# Editing a nanobody against an Mrr domain

A glutamate sits in one of the target's loops, and side chains from all three CDRs of the starting nanobody gather around it or reach it through their backbone. The target is a restriction endonuclease type IV Mrr domain-containing protein from Rhodobacterales, possibly just one domain of it. All structures and binding effects here come from computation, not experiment.

Target: MKNVFLARRIVRLIEGAKINVTTEAASHSAIAALLAAQGMDVRSEVRLSAKSRVDLMVETIAIEVKTGHRRADILRQIKRYSEIDEVSEVILATAIAFPKSIKELGGKKLHIASLSRGWL

Starting nanobody: DVQLVESGGGLVHPGGSLRLSCAASGRTFSINKMGWFRQAPGKDREFVAAISLIGRKTYYADSVQGRFTISRDNDKNSVYLQMNSLKPEDTAVYYCAATRILAFSGKPEAFDYWGRGTQVTVSS

Backbone model:
Amino acid sequence: MKNVFLARRIVRLIEGAKINVTTEAASHSAIAALLAAQGMDVRSEVRLSAKSRVDLMVETIAIEVKTGHRRADILRQIKRYSEIDEVSEVILATAIAFPKSIKELGGKKLHIASLSRGWL
Amino acid sequence: DVQLVESGGGLVHPGGSLRLSCAASGRTFSINKMGWFRQAPGKDREFVAAISLIGRKTYYADSVQGRFTISRDNDKNSVYLQMNSLKPEDTAVYYCAATRILAFSGKPEAFDYWGRGTQVTVSS
């Protein structure tokens, strides 16, 4: 499946699951296992540059997990990911409420995946 | 902990073709990009081509664009450089290089691991 909807599929999978959010490491591991079970080639702790490392990647989609940081700090961090040519889209998986109006970052699409929805 | 071994160099007439191979061994799962540099006598090592091992993005120096093709075989931890329409200016030692960093840089300092090199000579 080589289509433009892979990022949306990843978001739906994350949001439909009960993801452990007690630590970012627990969330990171749970998401990696979830996506791998769907046949995706999930890479962890990928160095994007000398100064940047992202939690997960699937194809060219960067996935960052954040559970307890300030919104401005999170956005500043993930903006650095969008500046890397090899990254086509960014998914932020978070328990923190984010405005749905934020849909782009550095000219690339930003997707917000709620870690809290699967617990309802 | 990563070793790179090149093969496929040799002597060829102008207009000819060669295929270089580079096999990676050791702790290769941390490698995100592999590529080729070359160095002619008395000159600086220069970037030739690279390929991302995440995704499929390739990069070429302007001087080889359209003549050289880089490819990979993930099952064999190998990359290949198909060199067509070879010119005397392509004569150099060709080095395989690898890095843990995904973002492209054509600078040798951006690469963590290097092969021993293989000689390519294009001569009448």
């Amino acid at each position: 499946m080589k289509n433009v909807f892979l990022a949306r599929r990843i978001v739906r999978l994350i949001e439909g699951a009960k993801i452990n959010v007690t630590t970012e490491a627990a969330s990171h591991s749970a998401i990696a296992a979830l996506l791998a079970a769907q046949g995706m080639d999930v890479r962890s702790e990928v160095r994007l540059s000398a100064k940047s490392r992202v939690d997960l990647m699937v194809e060219t989609i960067a996935i960052e997990v954040k559970t307890g940081h300030r919104r401005a700090d999170i956005l500043r961090q993930i903006k650095r990911y969008s500046e890397i040519d090899e990254v086509s889209e960014v998914i932020l998986a978070t328990a923190i409420a984010f405005p749905k109006s934020i849909k782009e970052l550095g000219g690339k699409k930003l997707h917000i995946a709620s870690l809290s929805r699967g617990w309802l | 902990d990563v070793q790179l071994v090149e093969s496929g160099g040799g002597l060829v007439h102008p207009g000819g073709s060669l295929r270089l191979s580079c096999a990676a061994s050791g702790r290769t799962f941390s490698i995100n990009k592999m590529g080729w540099f070359r160095q002619a006598p008395g000159k600086d090592r220069e970037f030739v081509a690279a390929i991302s091992l995440i995704g499929r993005k390739t990069y070429y120096a302007d001087s080889v664009q359209g003549r050289f093709t880089i490819s990979r075989d993930n099952d064999k931890n190998s990359v290949y450089l198909q060199m067509n329409s070879l010119k005397p200016e392509d004569t150099a030692v060709y080095y395989c290089a690898a890095t843990r960093i995904l973002a492209f840089s054509g600078k040798p300092e951006a690469f963590d691991y290097w092969g021993r090199g293989t000689q390519v000579t294009v001569s009448s």

Numbering runs sequentially along each chain, with no antibody scheme. The glutamate is target E86, and nearby lies a strand running from V46 to S49. Every edit is in the binder, and each mutant is built on and compared with the current lead, initially the starting nanobody.

## Mutant 1

Problem: Do K33S, I101W and F104L hurt binding?

Solution: Yes, predicted binding suffers badly. In the lead, K33 forms a salt bridge with target E86, I101 rests against target S49, and the backbone of F104 hydrogen-bonds to E86. The mutant has no reliable pose. Losing the charge pair or crowding the strand with tryptophan could each be responsible.

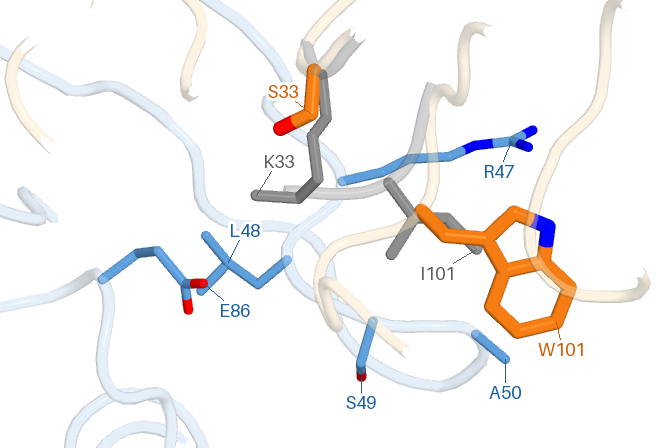
I101W and K33S laid onto the earlier pose near target R47, S49 and E86, with old side chains gray, new ones orange and target residues blue. Each close-up shows one of several predicted models, with close polar atoms joined by dashes; the description keeps to bonds found in a majority of the models.

## Mutant 2

Problem: Predict the consequence of N32W, R56H and R100Q for target engagement.

Solution: Weaker engagement is expected, and the complex cannot be modelled with confidence. Binder R56 has no lasting contact, and R100 sits near the like charge of target R47. N32, however, hydrogen-bonds to target R43, a job that bulky tryptophan may be unable to take over.

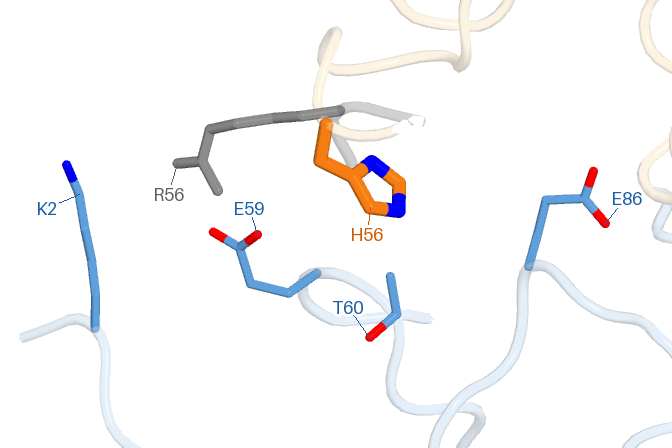
R56H laid onto the earlier pose, with target E59, T60 and E86.

## Mutant 3

Problem: Classify the effect of R56D, I101T and L102R on binding as increased, decreased or unchanged.

Solution: Sharply decreased, by prediction, with no dependable pose. The lead's L102 pairs its backbone with target R47 and nestles against target L48, M57 and E86. Arginine would bring charge into that largely greasy spot, making it a likelier culprit than the polar threonine beside target S49 or the edit at noncontacting 56.

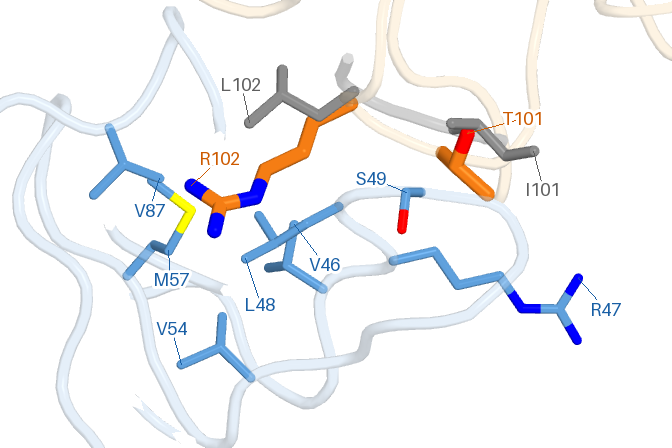
L102R and I101T laid onto the earlier pose, with target R47, L48, S49 and M57.

## Mutant 4

Problem: Do the CDR2 edits I54Y, G55A and K57Y hurt binding?

Solution: No, predicted binding is essentially unchanged, and the lead stays. Binder Y54 keeps isoleucine's contact with target R43 but loses V46, while A55 only grazes the target. Where lysine merely brushed target D85, Y57 hydrogen-bonds to its backbone and lies against D85 and E86. E86 also gains a hydrogen bond from binder S52 and loses the one from F104. Gains and losses appear to cancel.

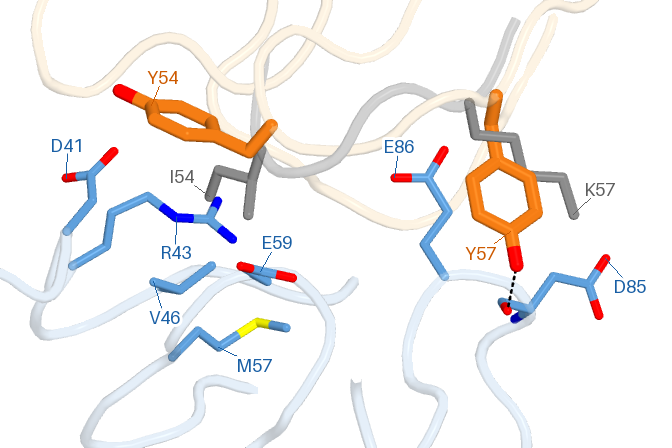
I54Y and K57Y with target R43, V46, D85 and E86.

## Mutant 5

Problem: What do N32D, Y59E and R100T mean for target engagement?

Solution: Probably weaker engagement, as the prediction settles on no trustworthy pose. Aspartate could suit N32's partner, target R43, and threonine removes a positive charge near target R47. But binder Y59 hydrogen-bonds to and leans on target E86, so Y59E would set acid against acid, plausibly outweighing both.

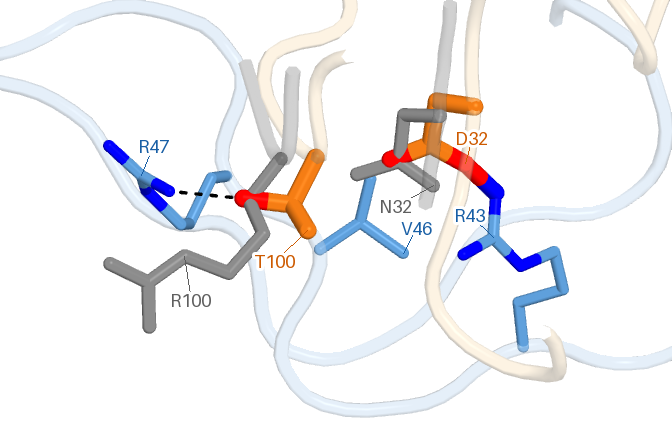
N32D and R100T with target R43, V46 and R47.

## Mutant 6

Problem: Is binding increased, decreased or unchanged by S52A, R100E and I101V?

Solution: Increased, in the prediction. R100E replaces the positive charge near target R47 with a negative one, although the two only just meet. The smaller V101 contacts R47 as well as isoleucine's partner S49, and A52 newly grazes target E86. Relief of repulsion is an attractive explanation, but no edit is tested alone. All three carry forward into the new lead.

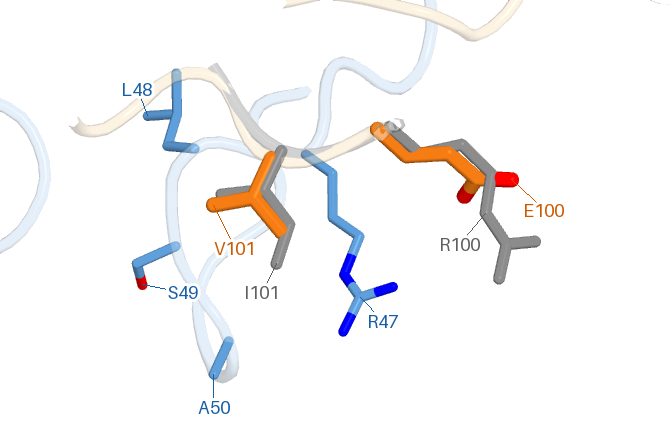
I101V and R100E with target R47, L48, S49 and A50.

## Mutant 7

Problem: Does combining Y59Q, E100N and F104Y hurt binding?

Solution: Yes, the predicted loss is large, and the pose becomes uncertain. Glutamine may be too short to reproduce Y59's hydrogen bond to target E86, and asparagine removes the negative charge beside target R47. F104 bonds to E86 through its backbone, which tyrosine could in principle preserve.

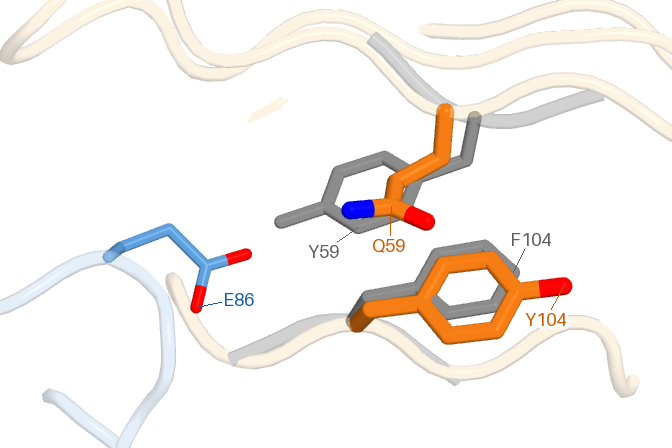
F104Y and Y59Q with target E86.

## Mutant 8

Problem: Predict how V101F and L102F affect target engagement.

Solution: Probably weaker engagement, despite wider modelled contact. F101 adds target A50 to valine's partners. F102 keeps leucine's contacts, reaches target T60 and V87, and adds a backbone hydrogen bond to L48. Meanwhile binder K33 loses its salt bridge, and I54 trades target V46 and M57 for E59. The rings seem to gain their contacts by displacing their neighbours.

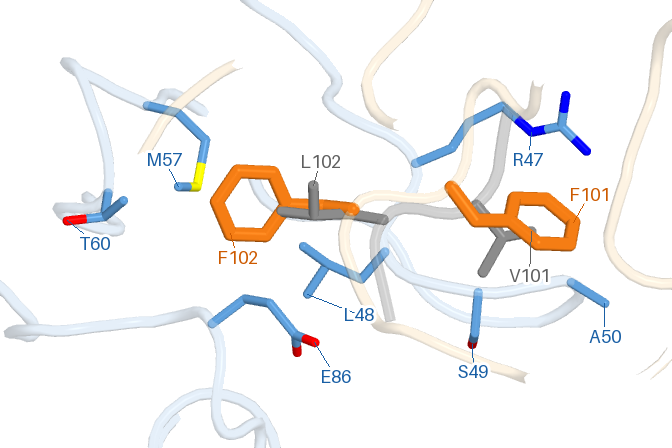
L102F and V101F with target R47, L48, A50, M57, T60 and E86.

## Mutant 9

Problem: Classify binding after I54L, Y59W and L102G: increased, decreased or unchanged?

Solution: Greatly decreased, as computed, and no convincing pose emerges. Glycine strips away the side chain that sits against target L48 and M57, and may loosen the backbone pairing with R47. Tryptophan lacks Y59's hydroxyl for target E86, and leucine reshapes the residue touching target R43, V46 and M57. The blame cannot be divided.

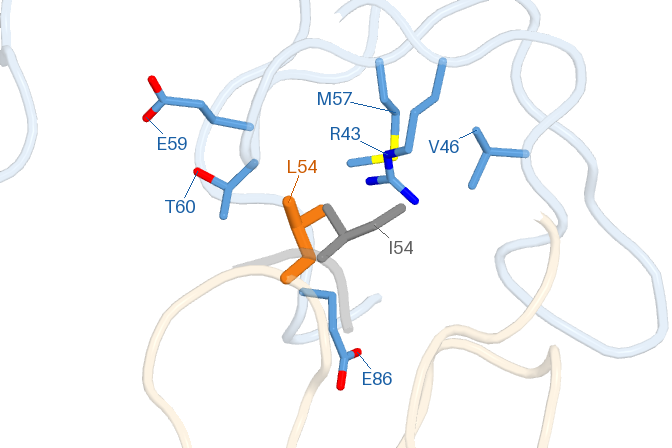
I54L with target R43, V46 and M57.

## Mutant 10

Problem: Do E100T and V101T hurt binding?

Solution: Yes, binding is predicted to fall. T100 gains a hydrogen bond to target R47, which glutamate only skimmed, but gives up the negative charge. T101 resembles valine in shape, yet keeps only target S49 and loses R47. Opposite charge and a nonpolar neighbour may serve this arginine better than an extra hydrogen bond.

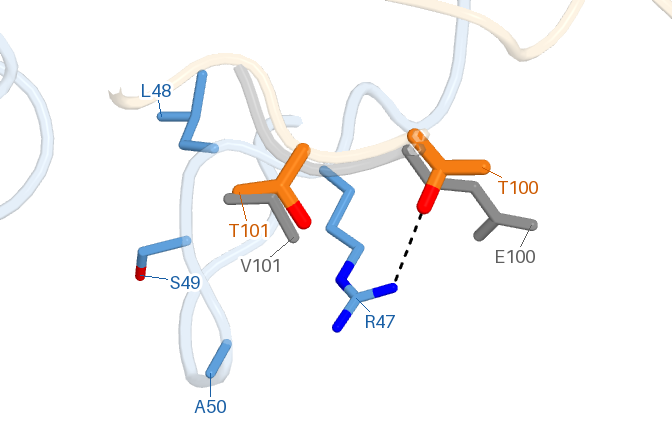
V101T and E100T with target R47, L48, S49 and A50.

## Mutant 11

Problem: Predict the consequence of G106S and F111Y for target engagement.

Solution: Probably stronger engagement, by the computation. Neither CDR3 position holds a contact with the target before or after, and the only new feature is binder K76 approaching the like-charged target R43. The contacts do not explain the gain, though an effect on loop shape is possible. Both edits join the lead.

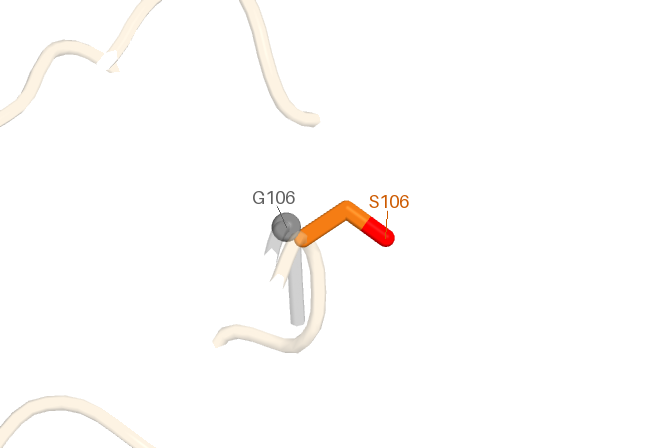
G106S, with no target residue close enough to draw.

## Mutant 12

Problem: Do L53F, E100N and V101L leave binding increased, decreased or unchanged?

Solution: Strongly decreased, in the model, though the contacts hardly change. Position 53 stays off the target, N100 still grazes target R47, and L101 covers R47 and S49 as valine does. Binder K76 even moves away from target R43. The lost negative charge may matter, but the contacts cannot account for so large a drop.

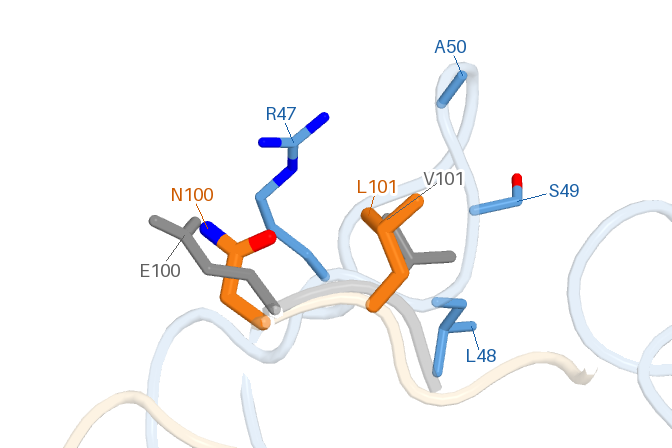
V101L and E100N with target R47, L48, S49 and A50.

## Mutant 13

Problem: Do S30N, F104Y and A110D hurt binding?

Solution: No, computed binding is about the same, and the lead stands. Positions 30 and 110 remain without steady contacts, and Y104 preserves phenylalanine's backbone hydrogen bond to target E86. This tolerance suggests that mutant 7's loss owes more to Y59Q or E100N than to F104Y.

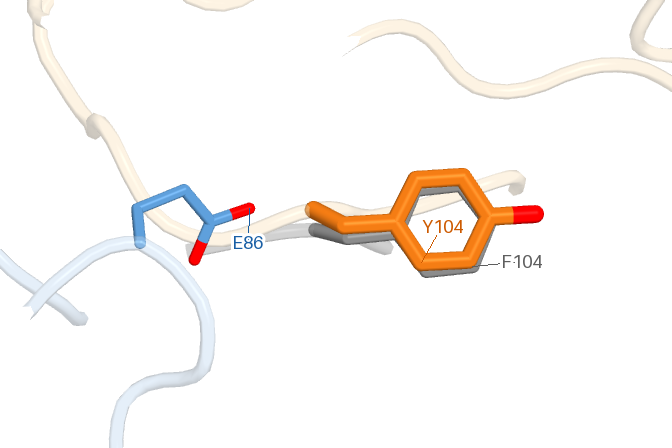
F104Y with target E86.

## Mutant 14

Problem: What is the consequence of E100N, V101L and A110S for target engagement?

Solution: Weaker engagement is predicted. N100 presses closer to target R47 than glutamate does, but L101 keeps only S49, and binder I54 slips off target V46. S110, like alanine, makes no stable contact. Mutant 12 shares E100N and V101L, which points to that pair as costly without separating the two.

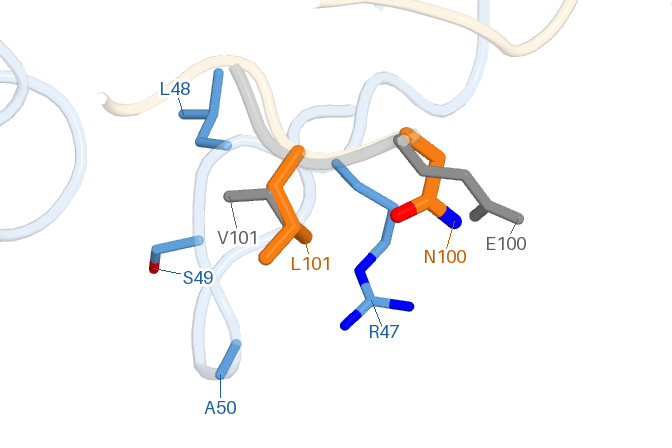
V101L and E100N beside the target stretch from R47 to A50.

## Mutant 15

Problem: Classify the effect of Y59R, L102Y and A103L as increased, decreased or unchanged binding.

Solution: Decreased by a wide predicted margin, with no credible pose. In the lead, L102 and A103 pair their backbones with target R47 and L48, and A103 tucks against target I84. Enlarging both may pry the backbones apart. Arginine could in principle replace Y59's bond to target E86, but it does not rescue this combination.

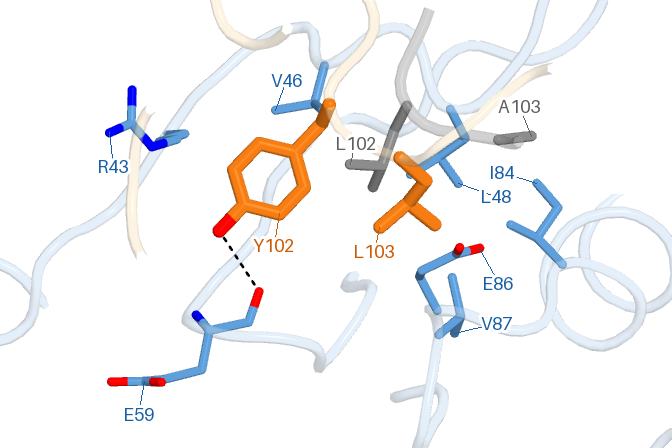
L102Y and A103L with target V46, L48, I84 and E86.

## Mutant 16

Problem: Do R56G, T99D and D112A hurt binding?

Solution: No, they are predicted to help, and all three are kept. None of these positions steadily touches the target, before or after. Binder K76 no longer sits near target R43, and the nanobody becomes more negative overall, which may suit target R43 and R47. Direct contacts leave the gain unexplained.

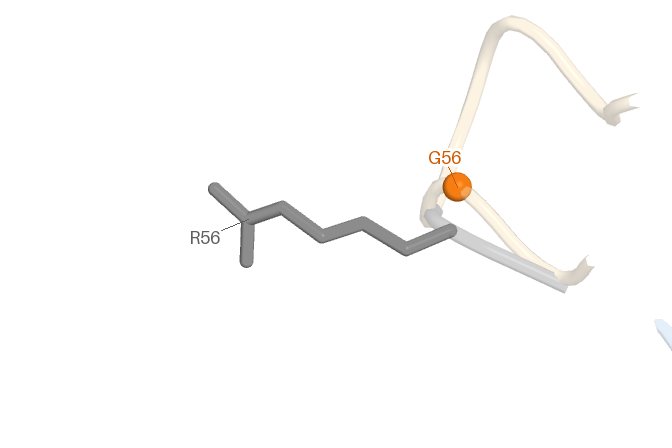
R56G, with no target residue near enough to show.

## What this target wants

Mutant 16 is the best design overall, with a confidently modelled interface and far better predicted binding than the start. It carries S52A, R56G, T99D, R100E, I101V, G106S, F111Y and D112A.

Final nanobody: DVQLVESGGGLVHPGGSLRLSCAASGRTFSINKMGWFRQAPGKDREFVAAIALIGGKTYYADSVQGRFTISRDNDKNSVYLQMNSLKPEDTAVYYCAADEVLAFSSKPEAYAYWGRGTQVTVSS

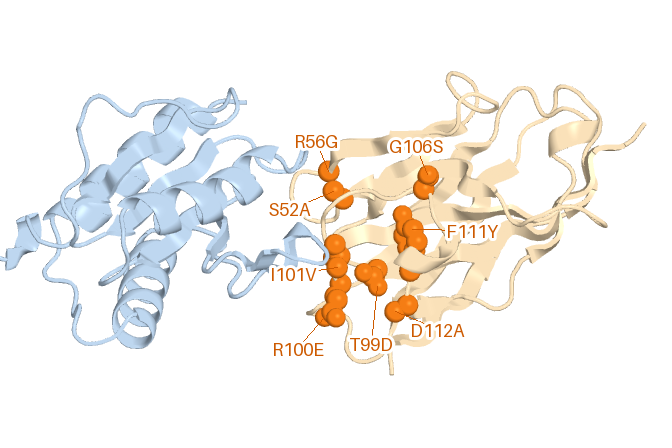
The final complex, with the target pale blue, the binder pale orange and side chains that differ from the start as orange spheres.

The predictions favor a CDR3 that pairs its backbone with target R47 and L48. Along it they favor an acid at 100, which forms a salt bridge with R47 in the final model, compact valine at 101, leucine at 102 against target L48 and M57, and small alanine at 103 beside target I84. Position 104 reaches target E86 through its backbone and accepts phenylalanine or tyrosine.

Outside CDR3, the favored design keeps N32 hydrogen-bonded to target R43, Y59 hydrogen-bonded to E86, and nonpolar I54 against target R43, V46 and M57. Binder K33 is retained, though its salt bridge is absent from the final interface.

The predictions disfavor added bulk at 101 to 103, a charged or missing side chain at 102, loss of the acid at 100, and replacement of N32 or Y59. These lessons come from combined edits, so each is an inference about its position.